The surface covered by the binder in this study consisted of a loop carrying cysteines, tyrosines and small hydrophobic residues, together with the neighbouring helices. It belonged to a DUF1364 domain-containing protein from Gilliamella, and the binder was a nanobody. Every structure and outcome here came from computation, so the effects on binding are plausible estimates, not measurements.

Target sequence: MMIKQVIYRNSKWLDAVKSIEYCVLCGCYCQTQPAHRNEGKGMGMKTDDCACAALCNQCHYQIDNGKELTREERRILLDKAIVLTIIQLARRGKIGVMKA

Starting nanobody: QVQLQESGGGLVQAGGSLRLSCAGSGRFSSAFIMAWFRQAPGKEREFVSSILVLPGLTVYRDSVKGRFTIARDNAANAVYLQMNSLKPEDTAVYYCAASVGVGIYTYWGQGTQVTVSS

Predicted starting complex, target first:
Amino acid sequence: MMIKQVIYRNSKWLDAVKSIEYCVLCGCYCQTQPAHRNEGKGMGMKTDDCACAALCNQCHYQIDNGKELTREERRILLDKAIVLTIIQLARRGKIGVMKA
Amino acid sequence: QVQLQESGGGLVQAGGSLRLSCAGSGRFSSAFIMAWFRQAPGKEREFVSSILVLPGLTVYRDSVKGRFTIARDNAANAVYLQMNSLKPEDTAVYYCAASVGVGIYTYWGQGTQVTVSS
């Protein structure tokens, strides 16, 4: 039996990310937006909703389109931001482990 | 242990300039973000500017854009805040902060007073 590749989609996850009141990269107080991981070459496909970061518009633009950063630098920063966002979601009780 | 030490604060007339410095000791080479915050009496501490240590990407609070410049000195493992065209509303204690791990700003300096007189 092969494990199906199912993209995780959860609008409640994205709502929880938006509730984080500061950008996890720059620390500015702002209305954050979920910035999805841009791994791979697929056009128009967003990765799993859990693989997103709470970013301000400035940082989101730099991650997606910034000319000051190499592609590898943007990937590293976004992955770190995703980890920081997951930690914030857990600390705020927005995500947890389901009962066995 | 990372320790942060600010310097360069003082009293200056409106329209003047100051340069703040923040030097780190210990395992500071692992810092991801260095930032400046400020706090005026009776107000909440607010973000001023930050720099991602690599590759040096900078972010500014809107009210200081064009007047303040953050820069990093890789050799000295330090950051500076050049403050030009100072206004009385810039009067505050300025704090240096660093993010080195899972917390956003886990290390803070003791602060340096900036006073801008009319």
């Amino acid at each position: 039996m092969m494990i199906k590749q199912v993209i995780y989609r959860n609008s409640k996850w994205l709502d929880a990310v938006k509730s984080i009141e500061y950008c996890v990269l720059c620390g500015c107080y702002c209305q954050t937006q979920p910035a999805h991981r841009n791994e791979g070459k697929g056009m128009g496909m967003k990765t799993d909703d859990c693989a997103c970061a709470a970013l301000c518009n400035q940082c989101h633009y730099q991650i997606d389109n910034g000319k000051e950063l190499t592609r590898e630098e943007r990937r590293i920063l976004l992955d770190k931001a995703i980890v920081l966002t997951i930690i914030q979601l857990a600390r705020r009780g927005k995500i947890g482990v389901m009962k066995a | 242990q990372v320790q942060l030490q600010e310097s360069g604060g003082g009293l200056v007339q409106a329209g003047g300039s100051l340069r703040l410095s923040c030097a780190g000791s210990g395992r500071f080479s692992s810092a991801f973000i260095m930032a400046w915050f400020r706090q005026a009496p009776g107000k909440e501490r607010e973000f001023v500017s930050s720099i991602l240590v690599l590759p040096g990407l900078t972010v500014y609070r809107d009210s200081v854009k064009g007047r303040f410049t953050i820069a990093r000195d890789n050799a000295a493992n330090a950051v500076y805040l050049q403050m030009n065209s100072l206004k009385p509303e810039d009067t505050a204690v300025y704090y240096c902060a660093a993010s080195v791990g899972v917390g956003i700003y886990t290390y803070w300096g003791q602060g340096t007073q900036v006073t801008v007189s009319s």

Residues are numbered sequentially along each chain, not by an antibody scheme. Each mutant was a set of changes to the binder, built on and compared with the running best. At first that was the starting nanobody, which had no reliable placement on the target.

## Mutant 1

Phe32→Ser + Pro55→Gly + Gly101→Leu yielded a binder predicted to grip the target less firmly than the starting design. The changes touched all three binding loops (CDR1, CDR2 and CDR3), but neither design docked convincingly, so contacts could not explain the decline.

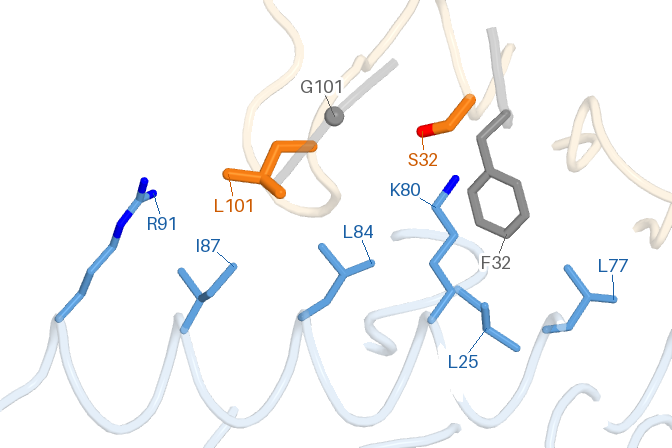
Phe32→Ser and Gly101→Leu are shown with target Leu25, Lys80 and Leu84, with old side chains gray, new ones orange and target residues blue. The close-ups each come from a single predicted structure, whose polar contacts are dashed; only those that persist from model to model count as bonds in the text.

## Mutant 2

With Leu52→Val + Val100→Tyr + Tyr105→Trp, predicted affinity increased, and this became the running best. A defined pose now appeared. In CDR3, Trp105 hydrogen-bonded to the backbone of target Gly27 and lay against Gly27 and Tyr29, as suits a broad ring with an NH donor. Val52 grazed target Leu25 and Leu77, while Tyr100 made no lasting contact. No single change could be credited.

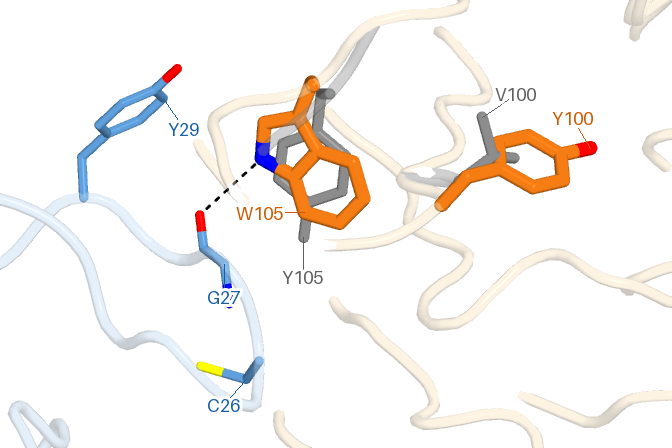
An overlay shows Tyr105→Trp and Val100→Tyr with target Cys26, Gly27 and Tyr29.

## Mutant 3

Under Pro55→Glu, modelled binding was much worse, and the pose became uncertain. This CDR2 proline had rested against target Leu69, Glu73 and Leu77. A negative charge probably fitted badly between two leucines and another acid.

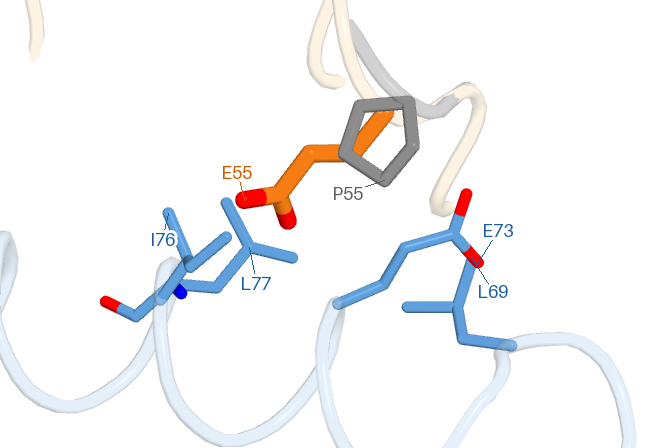
An overlay shows Pro55→Glu with target Leu69, Glu73, Ile76 and Leu77.

## Mutant 4

Ile33→Val + Leu57→Thr + Trp105→Leu gave a binder expected to hold the target far less firmly, with no dependable pose. Ile33 had touched target Leu25 and Cys26, and Leu57 had touched Gln62, Leu69 and Leu77. All three replacements were smaller, and leucine could not supply the hydrogen bond of Trp105, so several losses may have added up.

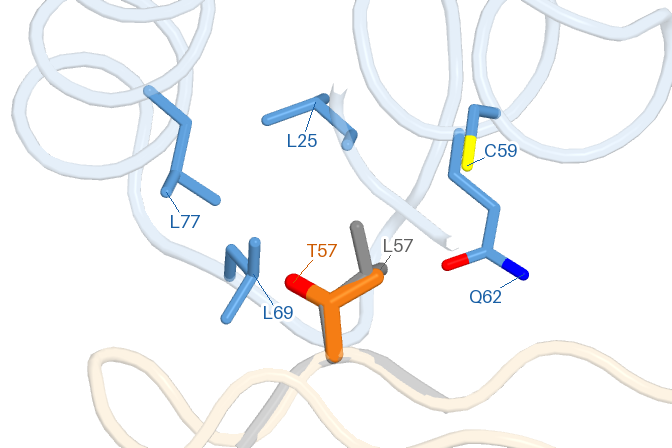
An overlay shows Leu57→Thr with target Gln62, Leu69 and Leu77.

## Mutant 5

For Phe32→Arg + Val52→Leu + Leu57→Asn, computed affinity fell sharply, and the binder no longer settled in place. Phe32 had leaned on target Lys80, which arginine might repel, and asparagine brought a polar amide to the leucines that Leu57 had met. The return to Leu52 could not be judged separately.

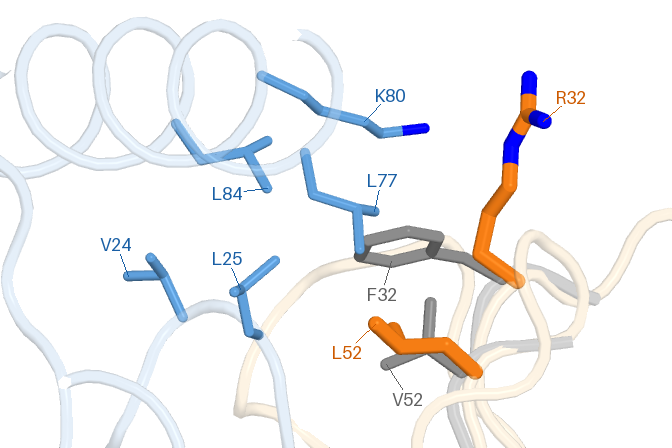
An overlay shows Phe32→Arg and Val52→Leu with target Leu25, Leu77 and Lys80.

## Mutant 6

Under Pro55→Leu + Gly103→Leu, predicted binding was far worse, and the docking was unresolved. Pro55 had sat on the target's helical patch around Glu73, whereas Gly103 in CDR3 had no stable partner. Extra bulk at either position might have disturbed the fit.

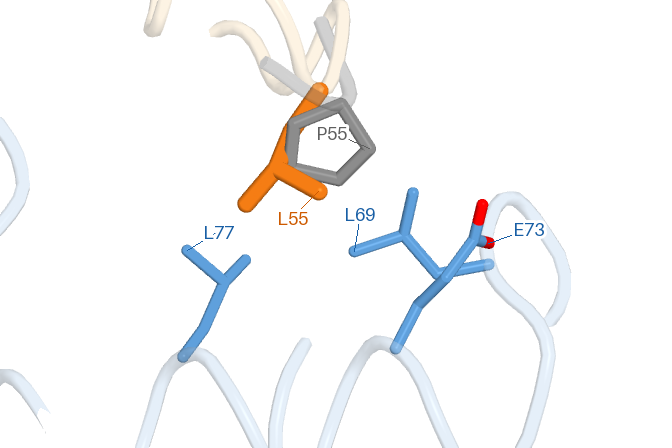
An overlay shows Pro55→Leu with target Leu69, Glu73 and Leu77.

## Mutant 7

Ser50→Asp + Pro55→Ser + Trp105→Tyr produced a binder modelled to grip much less firmly, without a clear pose. Ser50 and Trp105 had hydrogen-bonded to the backbone of target Cys26 and Gly27, respectively. Both bonds were put at risk together with the proline's packing, leaving the cause ambiguous.

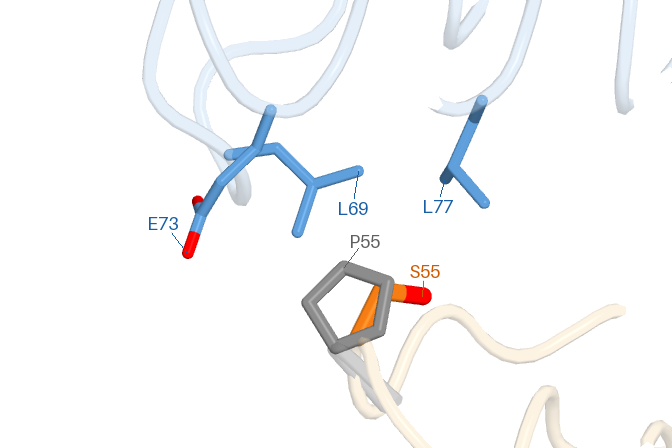
An overlay shows Pro55→Ser with target Leu69, Glu73 and Leu77.

## Mutant 8

With Gly103→Ala, expected affinity rose, and the change was carried forward. Like glycine, the alanine had no persistent target contact. Its neighbour Val102, however, gained a backbone hydrogen bond to target Gln88 and packing against Arg91. Alanine restricts the backbone more than glycine does, so it may have steadied CDR3 in a useful shape.

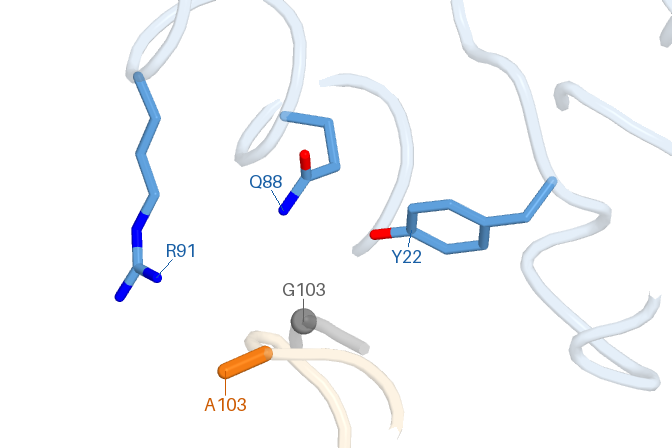
Gly103→Ala is shown with target Tyr22, Gln88 and Arg91.

## Mutant 9

Under Pro55→Leu + Val59→Phe, computed binding was much worse, although a pose survived. Leu55 kept all of the proline's partners. Binder Phe59 still touched target Cys26 but exchanged Gln58 for Cys59, and binder Leu57 lost target Gln62. The larger ring may have displaced this stretch of CDR2, though Leu55 could also have contributed.

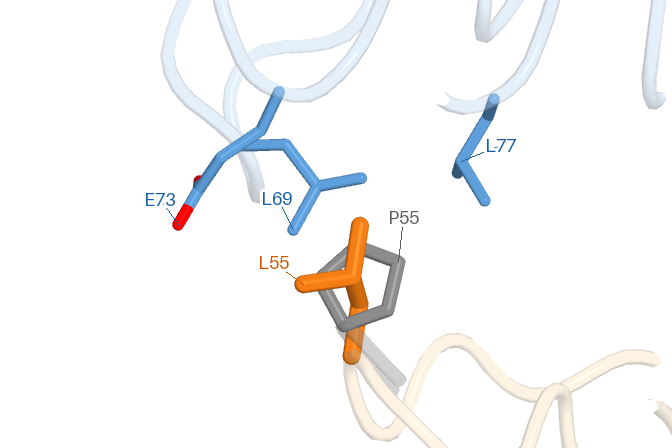
Pro55→Leu is shown with target Leu69, Glu73 and Leu77.

## Mutant 10

Phe32→Ser + Val102→Ala + Ala103→Leu yielded a binder predicted to hold on far less firmly, with no trustworthy placement. Phe32 had covered target Lys80 and Leu84, and Val102 had lain against Ile87 and Arg91. Shrinking both presumably sacrificed nonpolar contact. Leucine at 103 had now featured in two steep declines, though never alone.

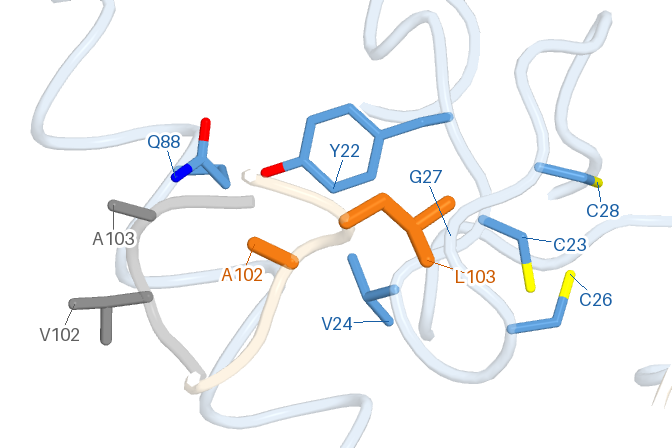
An overlay shows Val102→Ala and Ala103→Leu with target Tyr22, Val24, Gly27 and Gln88.

## Mutant 11

For Ile33→Ser + Ser50→Asn, modelled affinity dropped steeply, and the pose was in doubt. Both positions had faced the target loop, Ile33 touching Leu25 and Ser50 bonding to the Cys26 backbone. Serine offers a leucine little hydrophobic surface, and asparagine may have been too long to reproduce the bond.

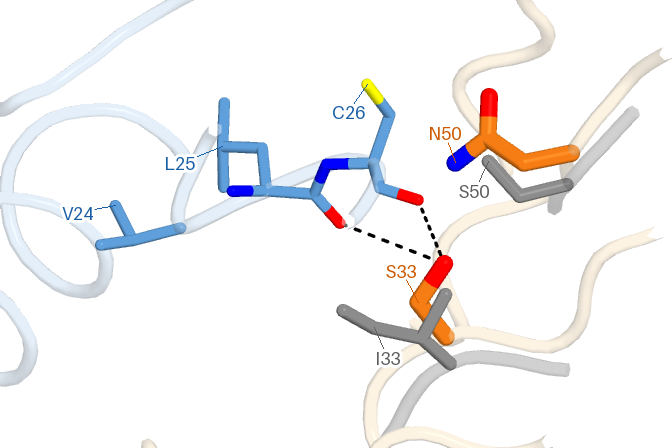
Ile33→Ser and Ser50→Asn are shown with target Val24, Leu25 and Cys26.

## Mutant 12

Under Ile33→Phe + Val102→Phe + Trp105→Ser, expected binding was far worse, and no clear arrangement emerged. Rings replaced the branched side chains that had met target Leu25, Ile87 and Arg91, while serine removed the ring lying on Gly27 and Tyr29. Crowding, lost packing or both could have been responsible.

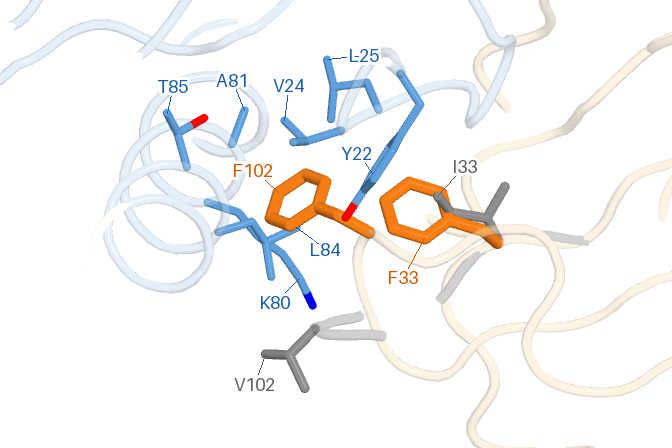
An overlay shows Val102→Phe and Ile33→Phe with target Tyr22, Leu25, Lys80 and Leu84.

## Mutant 13

Ser50→Met + Val59→Leu + Val102→Glu gave a binder computed to grip much less firmly, again without a settled pose. Methionine lacked the hydroxyl with which serine could bond to target Cys26. Leucine added bulk where Val59 had met target Cys26 and Gln58, and glutamate put a charge near Ile87 and Arg91. Their effects could not be separated.

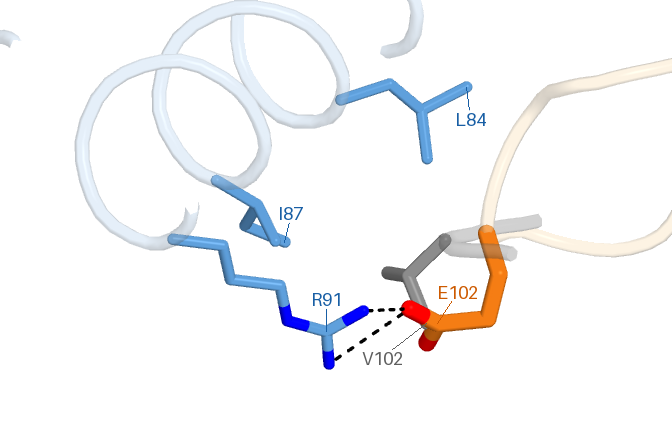
Val102→Glu is shown with target Leu84, Ile87 and Arg91.

## Mutant 14

With Leu57→Glu + Thr58→Tyr, predicted affinity decreased greatly, and the docking became unreliable. Binder Thr58 had only brushed target Gln58, Gln62 and Glu68, whereas Leu57 had been seated against Gln62, Leu69 and Leu77. Placing a carboxylate by those leucines was plausibly costly, though the bulky tyrosine may have mattered too.

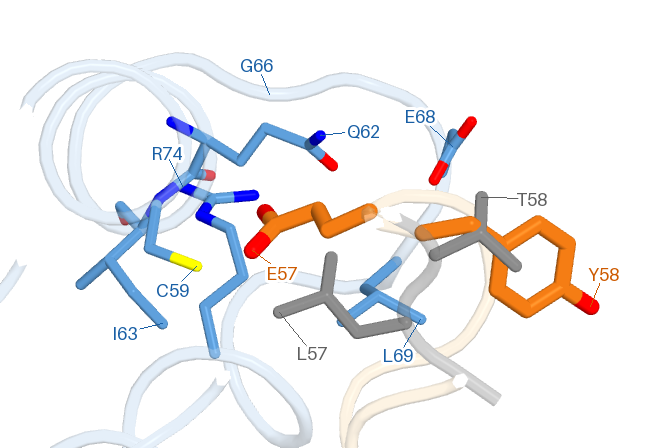
An overlay shows Leu57→Glu and Thr58→Tyr with target Gln62, Glu68 and Leu69.

## Mutant 15

Under Pro55→Lys + Val102→Asp, modelled binding was worse. Asp102 stayed against target Ile87 and formed a salt bridge with Arg91, but lacked the valine's backbone bond to Gln88. Lys55 only skimmed target Leu69 and Glu73 and missed Leu77. The new charge pair apparently did not repay these losses.

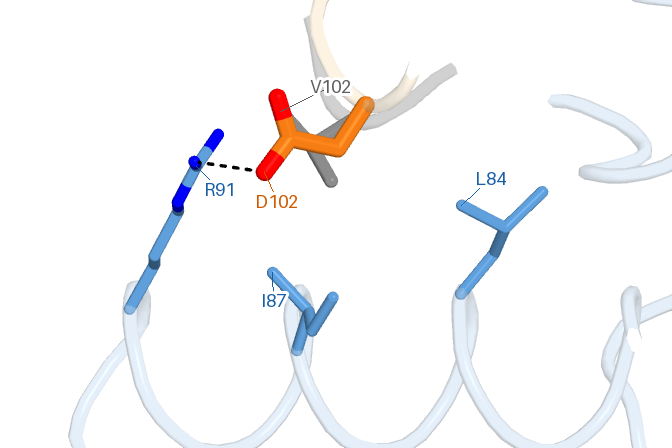
Val102→Asp is shown with target Leu84, Ile87 and Arg91.

## Mutant 16

Pro55→Gly + Leu57→Ile yielded a binder expected to grip more firmly, and it became the running best. Both positions actually gave up contact: Gly55 just grazed target Leu69 and Glu73, and Ile57 kept Gln62 and Leu69 but not Leu77. The gains lay nearby, where binder Val52 now packed against target Leu25 and Cys26, and binder Leu54 against Ile76. Together the changes may have let CDR2 settle more closely.

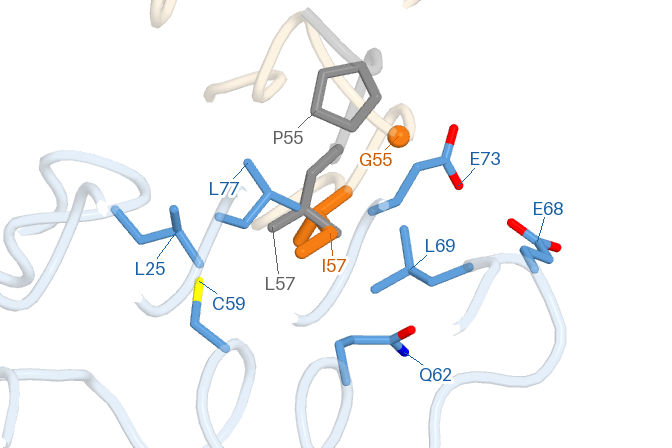
Leu57→Ile and Pro55→Gly are shown with target Gln62, Leu69, Glu73 and Leu77.

## Mutant 17

For Ile57→Phe, computed affinity decreased. The ring retained target Gln62 and Leu69 and also reached Leu25 and Cys59. However, binder Phe32 and Ile33 both lost target Leu25, and Val52 lost Cys26. The larger side chain seemed to gain its contacts by pushing other residues off the target loop.

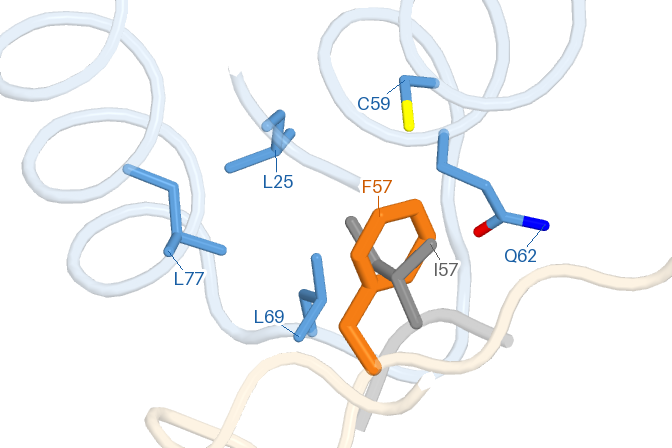
Ile57→Phe is shown with target Leu25, Cys59, Gln62 and Leu69.

## Mutant 18

Under Val53→Trp + Ile104→Glu, predicted binding was much worse. Position 53 had no regular target contact before or after. Ile104 had lain on target Tyr22 and Gly27, whereas Glu104 paired with Arg91. Binder Ala103 picked up Tyr22, but Val102 lost target Ile87 and Trp105 lost Tyr29. Again a salt bridge seemed poor compensation for packing, although an indirect effect of Trp53 remained possible.

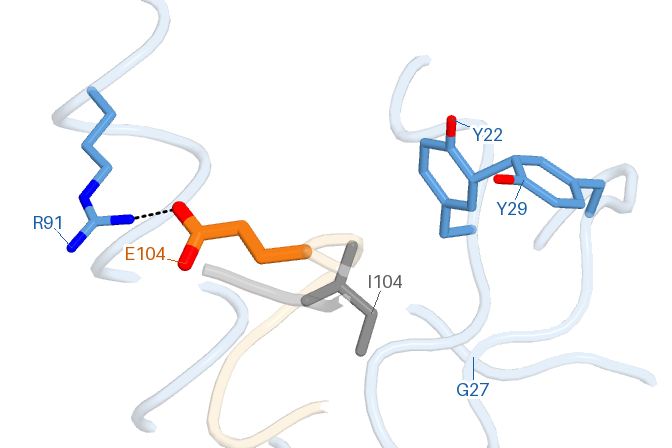
Ile104→Glu is shown with target Tyr22, Gly27, Tyr29 and Arg91.

## Mutant 19

Gly101→Asp + Val102→Pro produced a binder modelled to grip more firmly, and both changes were kept. Asp101 packed against target Leu84, which glycine had only brushed. Position 102 left target Leu84, Ile87 and Gln88 for Tyr22, Val24 and Gly27. Binder Ala31 and Tyr100 gained backbone hydrogen bonds to target Lys80, with Tyr100 also packing against it. Meanwhile binder Phe32 lost Leu25 and Lys80, and Phe37 lost Tyr29. The rigid proline may have redirected CDR3, but neither change was tested alone.

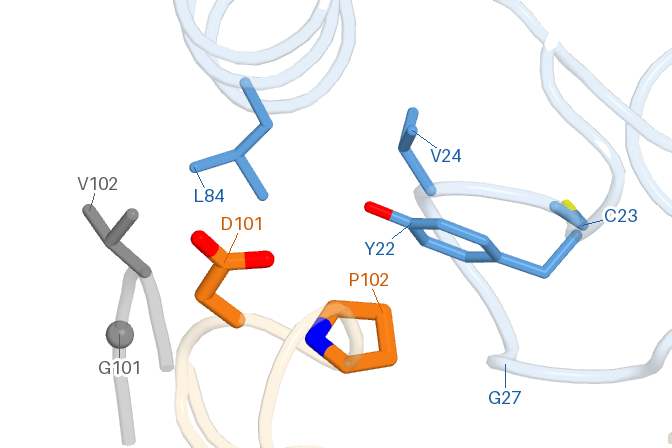
An overlay shows Val102→Pro and Gly101→Asp with target Tyr22, Val24, Gly27 and Leu84.

## The resulting design

Mutant 19 was the overall best, with a confidently modelled interface and predicted binding far better than at the start. It carried Leu52→Val + Pro55→Gly + Leu57→Ile + Val100→Tyr + Gly101→Asp + Val102→Pro + Gly103→Ala + Tyr105→Trp.

Final sequence: QVQLQESGGGLVQAGGSLRLSCAGSGRFSSAFIMAWFRQAPGKEREFVSSIVVLGGITVYRDSVKGRFTIARDNAANAVYLQMNSLKPEDTAVYYCAASYDPAIWTYWGQGTQVTVSS

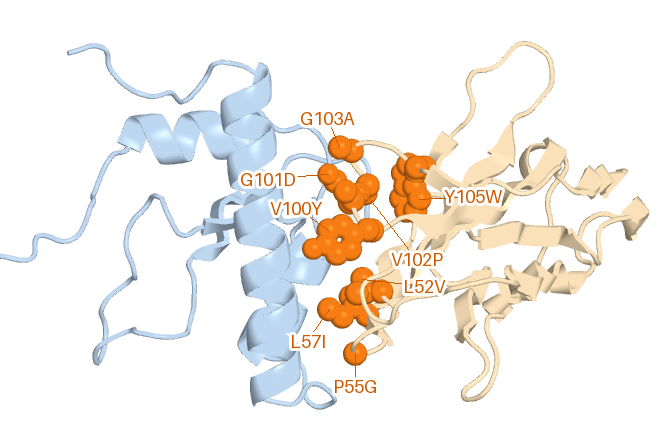
The final complex is shown with the target pale blue, the binder pale orange and side chains differing from the start as orange spheres.

## What the target wanted

The predictions favored compact, mostly nonpolar side chains around the target loop from Tyr22 to Cys28. Binder Ile33 and Val52 covered Leu25 and Cys26, Val59 met Cys26 and Cys28, and Pro102 and Ala103 met Tyr22. Framework Phe47 lay over target Gly27 and Cys28, while the small, polar Ser50 bonded to the Cys26 backbone. Trp105 had bonded to this loop earlier, but was not among the final contacts.

On the helices, the predictions favored aliphatic residues at binder 54 and 57, with leucine against target Glu73, Ile76 and Leu77, isoleucine against Gln62 and Leu69, and a flexible glycine at 55 between them. Target Lys80 was held through the backbones of binder Ala31 and Tyr100, and Leu84 by Asp101.

The models argued against glutamate at binder 55 and an aromatic ring at 57. Less certainly, because these changes came in groups, they disfavored polar residues at 57, replacing Ile33 or Ser50, enlarging 59, leucine at 103, and trading packing for a salt bridge to target Arg91. Overall, they favored side chains that let their neighbours sit well on the target, even when they made fewer contacts themselves.